Shaping a Minibinder for UDP-N-acetylmuramate–L-alanine Ligase

The target is bacterial UDP-N-acetylmuramate–L-alanine ligase, shown as what may be one domain of the enzyme: MRALAEFKGVGRRFQRYGEVAGAGGGSFTLIDDYGHHPAEMAATLEAARGAFPGRRIVLAFQPHRYTRTRDCFEDFVKVLSTADGLLLAEVYAAGEAPIVAADGRTLARAIRVAGKVEEDVADMPARILDVARDGDVVITMGAGSIGGVPGRLASVER

The starting design is a 64-residue minibinder: DEEDEKKIIEKILDAFLKIIIKILKILLKNKGGGKGNEELILLIYAIILQIYDKLKDKLEERYP

A model of the two together, with the target as the first chain:
Amino acid sequence: MRALAEFKGVGRRFQRYGEVAGAGGGSFTLIDDYGHHPAEMAATLEAARGAFPGRRIVLAFQPHRYTRTRDCFEDFVKVLSTADGLLLAEVYAAGEAPIVAADGRTLARAIRVAGKVEEDVADMPARILDVARDGDVVITMGAGSIGGVPGRLASVER
Amino acid sequence: DEEDEKKIIEKILDAFLKIIIKILKILLKNKGGGKGNEELILLIYAIILQIYDKLKDKLEERYP
């Protein structure tokens, strides 16, 4: 299966960035995914559970559009609560006006997993390095600016 | 009406996705020791989600 092993895949769909050096000498597996609808996100998490049985999954998610976050609020709470760790970035507005009842802080308060809200996606690489443990699977997820985070993590030398 | 049609189609599409992903999860778990099989299964996953996104986009266009 050499040709399949070299296949680069469909961009930002369960995209493997390999092992990233973490704090304290360990490493974590980095996966990036474009998922932004709750059903897609659930699918990605299920695929990760199948591919990495028994491993802790840390999800770094940026919601995309305030209206989607509002309209799918309960579904987001359900799917985000299935992660073992959660870093929640501010909503990527995509030109929409903010909706306070559907912003990152409001969503984080509804989630059962202890989540940390990062208002600036630029800080997400540092926060991921801070919370990731040896052997974790870290998934960056979202259709907005969070797509730049996995490249920044993969380029960090430790 | 159109809002009800959209919701029905979305429910069917999401249910279909859940079934397919559940099957793929089982295949990944049962055959995940083989490196080539895992990569093929994950490729199929990626294609299915691309199709899902396109169908969602068309649904949003038809029922704005």

The site includes a helical stretch of the target from A39 to A51, with small alanine and glycine residues alongside acidic E40 and E46. Nearby lie the target's loop residues F7, V10, R13, F14, H36 and H37, and its strand residues R16 and D33. The binder meets this surface with two helices. All structures and binding effects described here are computed predictions, not experimental measurements. Each variant is made from the best design so far, called the parent.

The first variant is K29Q+L42Q. Binder K29, on the first helix, grazes target G50, while L42, on the second, rests against target F14. Versus the parent, this variant is predicted to be a far weaker binder. It has no reliable placement on the target. A polar amide may be a poor replacement for leucine beside an aromatic ring, although K29Q could also contribute.

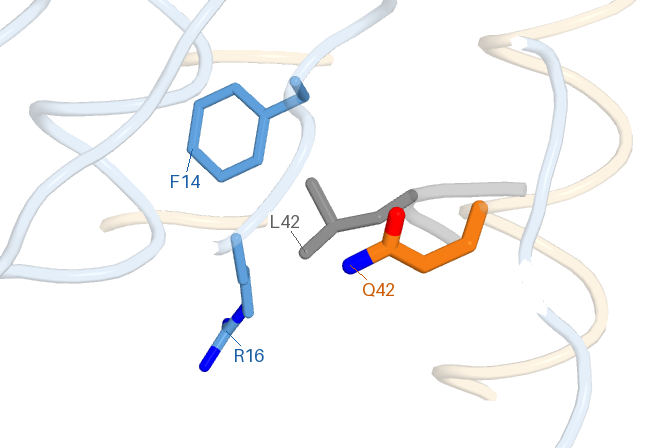
L42Q near target F14 and R16, overlaid on the parent's pose, with the old side chain gray, the new one orange and target residues blue. Here and below, any dashes link polar atoms that lie close in one sampled model; the text follows the consensus of the predictions, so the two can differ.

E39V+L40W+Y52L alters the second helix. Binder E39 and L40 make no lasting contact with the target, whereas Y52 lies against target E40. The predicted result is a large regression, with no dependable pose. Losing the tyrosine's broad surface may matter, as may fitting a bulky tryptophan into the binder.

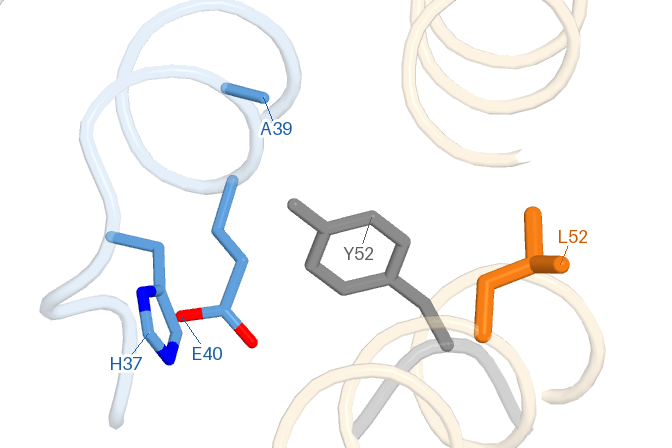
Y52L overlaid on the parent's pose, near target H37, A39 and E40.

In L17F+I21E+Y52D, binder L17 starts against target A39 and A43, I21 against target A43 and E46, and Y52 against target E40. Modelling places the variant far below the parent and leaves its position uncertain. Both new carboxylates would face glutamates, so charge repulsion is a plausible cause.

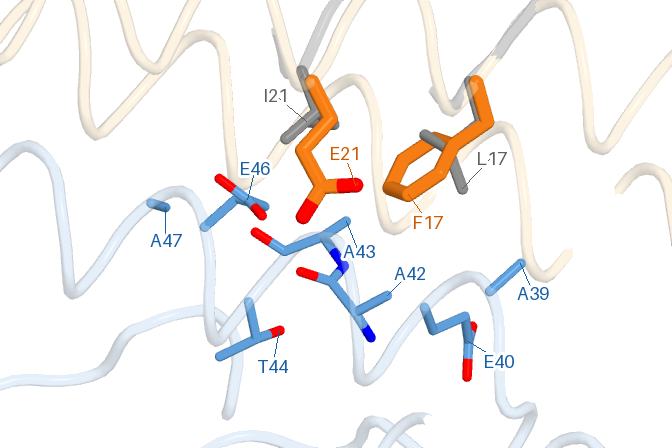
I21E and L17F overlaid on the parent's pose, near target A39, E40, A43 and E46.

I21R+L42F+Q50W enlarges three binder residues: I21 beside target A43 and E46, L42 beside target F14, and Q50 beside target V10. If these substitutions are introduced, binding is expected to be severely impaired. No convincing pose emerges. Arginine could in principle pair with target E46, but the combined bulk may hold the helices off the surface.

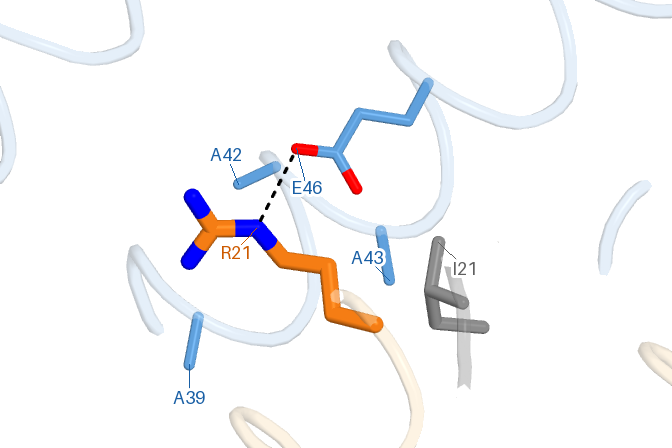
I21R near target A39, A42, A43 and E46.

Next is D53E+E60Y. Binder D53 forms a salt bridge with target R13 but sits near the like charge of target E40, and E60 just reaches target H37 and R68. The variant is probably a weaker binder than the parent, and its placement is unresolved. Glutamate would preserve the charge conflict at position 53, while tyrosine removes an acid near target R68; either could be costly.

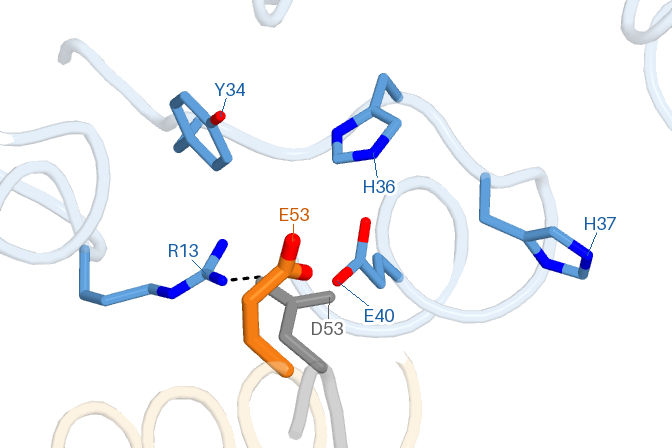
D53E among target R13, Y34, H36, H37 and E40.

I21T+Q50N shortens binder I21, which touches target A43 and E46, and Q50, which touches target V10. The prediction is an improvement, and this variant becomes the parent. T21 keeps both contacts, N50 hydrogen-bonds to target R13, and binder L17 now also reaches target E40. Shorter side chains may let the helices settle closer, though the two contributions cannot be separated.

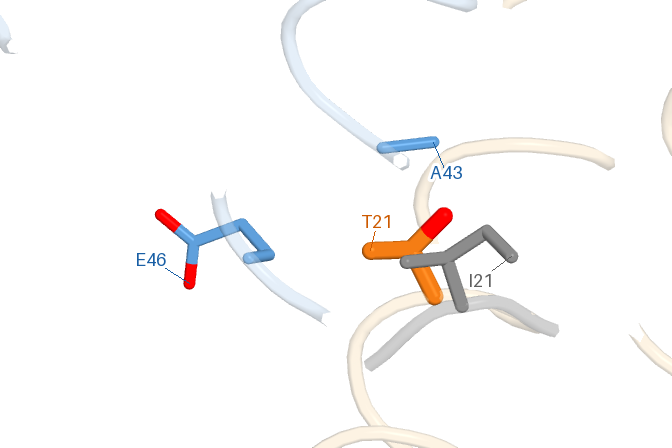
I21T beside target A43 and E46.

L42N+L43K replaces the binder leucines that cover target F14 and F7, respectively. The calculation ranks it far below the parent, without a trustworthy pose. An amide and a charged amine probably make poor partners for this pair of nonpolar rings.

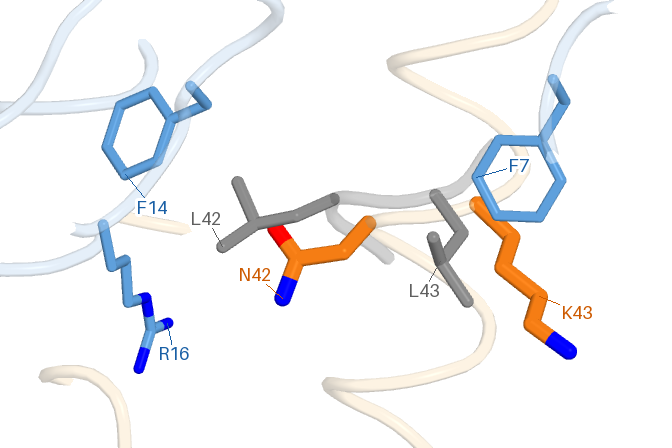
L42N and L43K overlaid on the parent's pose, near target F7, F14 and R16.

In K29E+K56P, the outgoing binder lysines lie against target G50 and H37, respectively. With these substitutions, binding is predicted to suffer greatly, and the binder finds no settled position. Proline lacks the backbone NH that a helix uses for hydrogen bonding and may distort the second helix, though the charge reversal is another suspect.

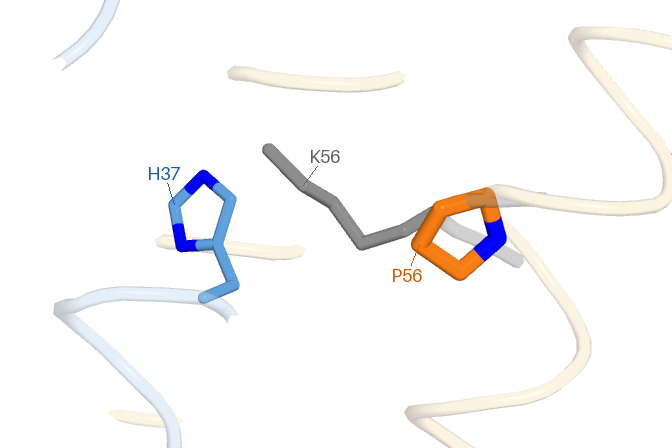
K56P beside target H37.

L28F+L43K+L49S spans both helices. Binder L28 touches target A47 and G50, and L43 touches target F7. Binder L49 lies against target R13 and E40, with a backbone hydrogen bond to R13. Versus the parent, the variant is predicted to bind more weakly. F28 shifts onto target G50 and A51, K43 makes no stable contact, and S49 retains only its packing against target R13. Binder Y45 also loses a hydrogen bond to the backbone of target A43. Reduced coverage by the second helix is a likely explanation.

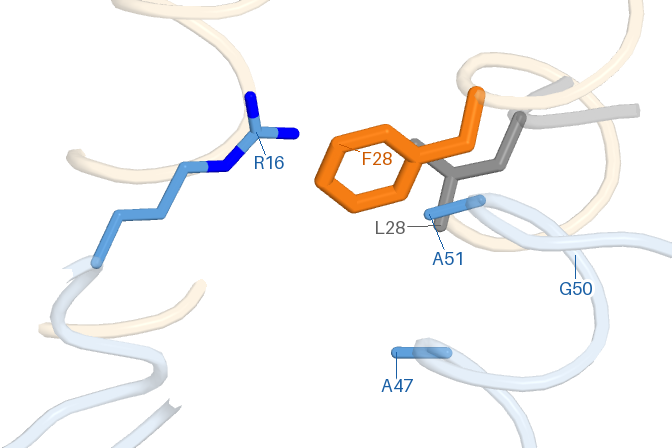
L28F near target R16, A47, G50 and A51.

L28F+L49T+D53T revisits binder L28 and L49, with the same starting contacts, and replaces D53, which lies between target R13 and E40. The computed outcome is an improvement, making this the new parent. F28 again covers target G50 and A51, and T49 keeps the backbone bond to target R13. T53 hydrogen-bonds to both target R13 and E40 and packs against Y34 and E40. A neutral hydroxyl can donate and accept hydrogen bonds, which plausibly suits these opposite charges better than a carboxylate does. The gain comes despite losses, including the salt bridge from binder E38 to target R16 and the bond from N50 to target R13. Because L28F appears in both this variant and the last, its own effect is unclear.

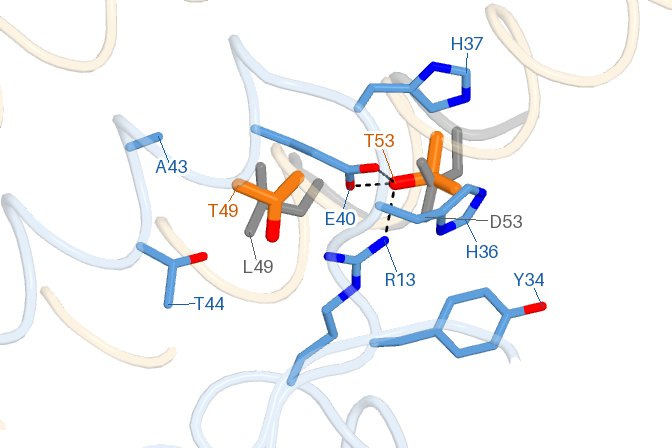
D53T and L49T near target R13, Y34, H37 and E40.

K7E+L17M changes the first helix, where binder K7 has no regular target partner and L17 contacts target A39, E40 and A43. Modelling places it above the parent, and both substitutions are carried forward. E7 remains out of contact, and M17 only brushes the leucine's former partners. Elsewhere, binder E38 recovers its salt bridge to target R16, and Y45 hydrogen-bonds to target D33 and T44, although T49 loses its backbone bond. The local contacts do not explain the gain; a small shift of the whole binder might.

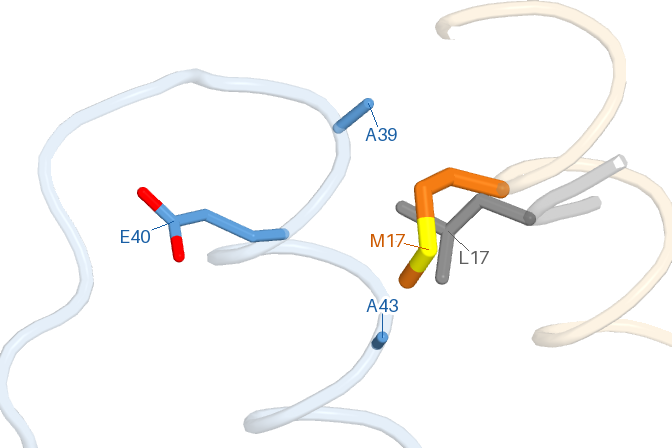
L17M near target A39, E40 and A43.

In L42K+L43A+I47L, binder L42 begins on target F14 and L43 on target L4 and F7, while I47 has no consistent target contact. If the three are replaced, a large loss of binding is expected. K42 scarcely reaches target F14 and R16, and neither A43 nor L47 of the binder engages the target. A new salt bridge from binder K25 to target E46 apparently cannot make up for the uncovered hydrophobic patch.

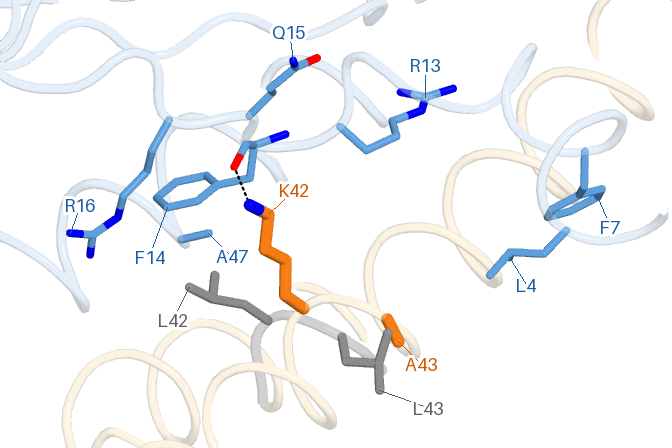
L42K and L43A near target L4, F7, F14 and R16.

K56E+D57N+Y63L alters the binder's C-terminal end. K56 rests on target H37, D57 hydrogen-bonds to target H36 and H37 and pairs with R68, and Y63 has no fixed target partner. This variant is probably a much weaker binder than the parent. E56 and N57 keep the histidine contacts, but the salt bridge disappears, and binder T49 and T53 stop packing on target E40. Asparagine mimics aspartate's shape without its charge, which may account for part of the loss.

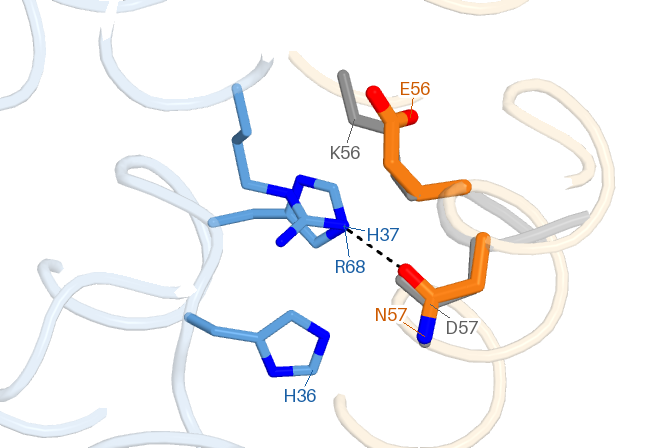
D57N and K56E near target H36, H37 and R68.

F28M+Y52K+D57E replaces binder F28, on target A47, G50 and A51; Y52, on target H37 and E40; and D57, bonded to target H36, H37 and R68. The prediction is a steep regression with no well-defined complex. Exchanging two rigid rings for flexible chains may weaken the fit, and the longer acid may be misaligned.

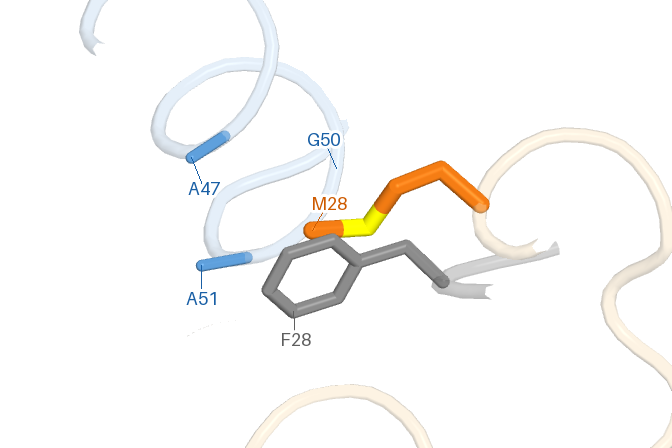
F28M beside target A47, G50 and A51.

E38V+Y45K+T53H affects three connections along the second helix. Binder E38 pairs with target R16, and T53 bridges target R13 and E40. Binder Y45 packs among target R13, F14, A43 and T44 while hydrogen-bonding to D33 and T44. The model ranks the variant far below the parent and cannot place it reliably. Disturbing all three connections at once probably leaves too little to orient the helix.

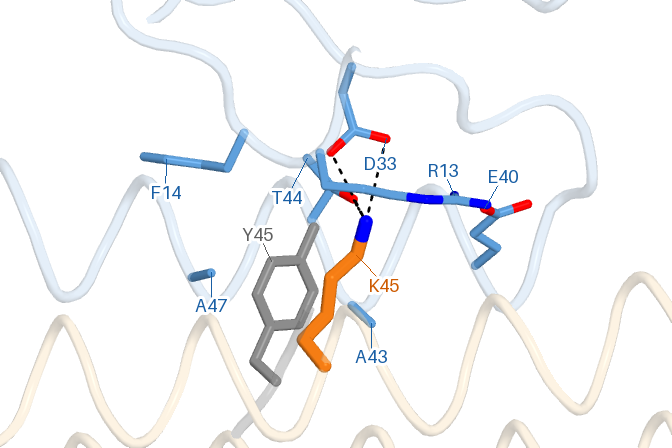
Y45K among target R13, F14, D33, A43 and T44.

E10Y+F16L changes two binder residues on the first helix that make no sustained target contact. With this pair introduced, binding is predicted to be impaired. Neither new residue engages the target, and binder M17 gains packing on target A39, so the contacts do not explain the decline.

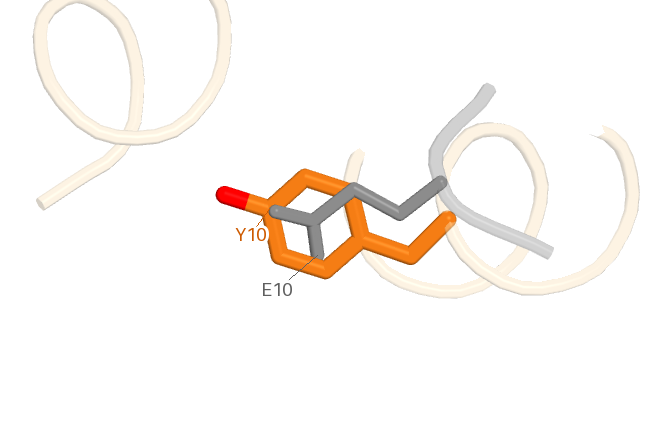
E10Y, with no target residue close enough to be shown.

In T49K+K56E+D57N, binder T49 starts against target R13 and E40, K56 against target H37, and D57 bonded to target H36, H37 and R68. Versus the parent, the variant is expected to bind far more weakly. K49 forms salt bridges with target D33 and E40, and E56 hydrogen-bonds to target H37. However, N57 loses its partners, and the links from binder E38 to target R16, Y45 to target D33 and N50 to target R13 all break. The new interactions seem to come at the expense of a wider network.

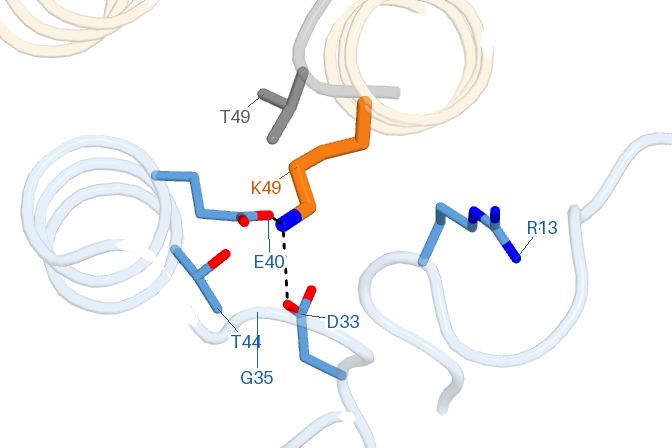
T49K near target R13, D33, E40 and T44.

K25H+K56H exchanges the binder lysines lying against target E46 and H37, respectively. The computed result is a regression. Both histidines keep those contacts, and H25 adds a hydrogen bond to target E46. Yet binder D57 loses its bonds to target H36 and H37, and T53 its packing on target E40. The shorter, stiffer ring at position 56 may disturb its neighbors.

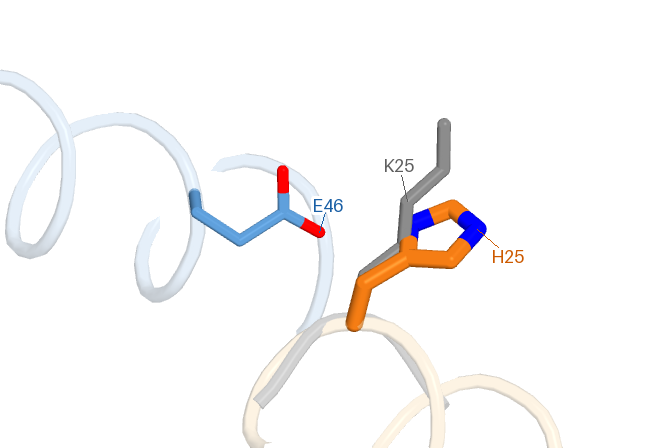
K25H beside target E46.

Y45K+T49V+T53N changes binder Y45, which spans target R13, F14, D33, A43 and T44, along with T49 and T53, which both touch target R13 and E40. Modelling places it far below the parent. K45 forms a salt bridge with target D33 and keeps A43 and T44, but no longer packs on R13 or F14. V49 preserves the old contacts and N53 the hydrogen bonds, while binder D57 loses its bonds to target H36, H37 and R68. Lysine appears to replace the tyrosine's polar role but not its ring, although the other substitutions may share the cost.

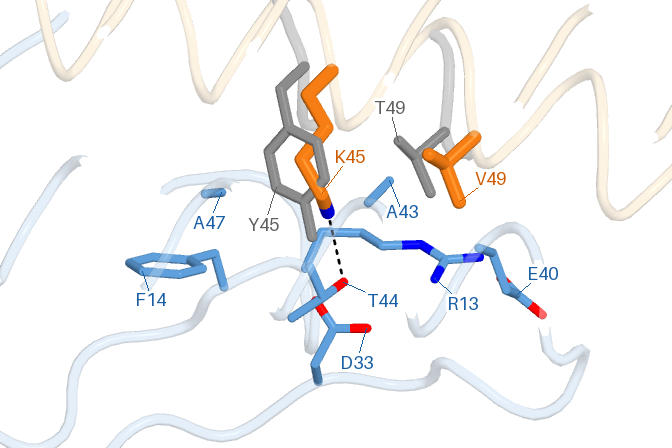
Y45K and T49V near target R13, F14, D33, E40 and T44.

The best design overall carries K7E+L17M+I21T+L28F+L49T+Q50N+D53T. It is predicted to bind far better than the starting design, with a confidently modelled interface. Its sequence is: DEEDEKEIIEKILDAFMKIITKILKILFKNKGGGKGNEELILLIYAIITNIYTKLKDKLEERYP

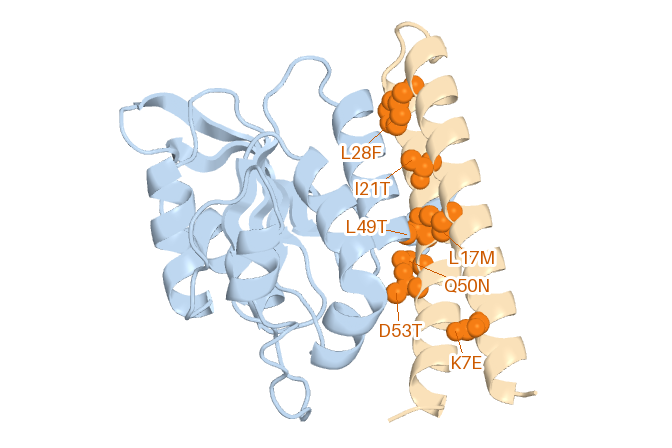
The final complex, with the target pale blue, the binder pale orange and the side chains that differ from the start as orange spheres.

Since substitutions were always tested in groups, the preferences at individual positions are inferences. The predictions favor a second helix that carries most of the interface. Binder L42 and L43 supply aliphatic cover for target F14, F7 and L4, and Y45 offers both a ring for packing and a hydroxyl for target D33 and T44. Compact, neutral polar residues suit the region around target R13 and E40, as with binder T49, N50 and T53, while Y52 rests on target H37 and E40.

Toward the ends of this helix, the predictions favor acids facing arginines: binder E38 with target R16, D57 with target R68 and the nearby H36 and H37, and E60 with target R65 and R68. Binder K56 is best retained against target H37. On the first helix, a small T21 fits target A43 and E46, L24 and K25 also meet target E46, and F28 covers target A47, G50 and A51.

The predictions argue against polar or shortened replacements for the two leucines on the second helix, loss of either interface tyrosine, long or charged residues at binder position 21, acids directly facing target E40, and proline within the helix. They also discourage adding a salt bridge when it displaces existing packing and hydrogen bonds.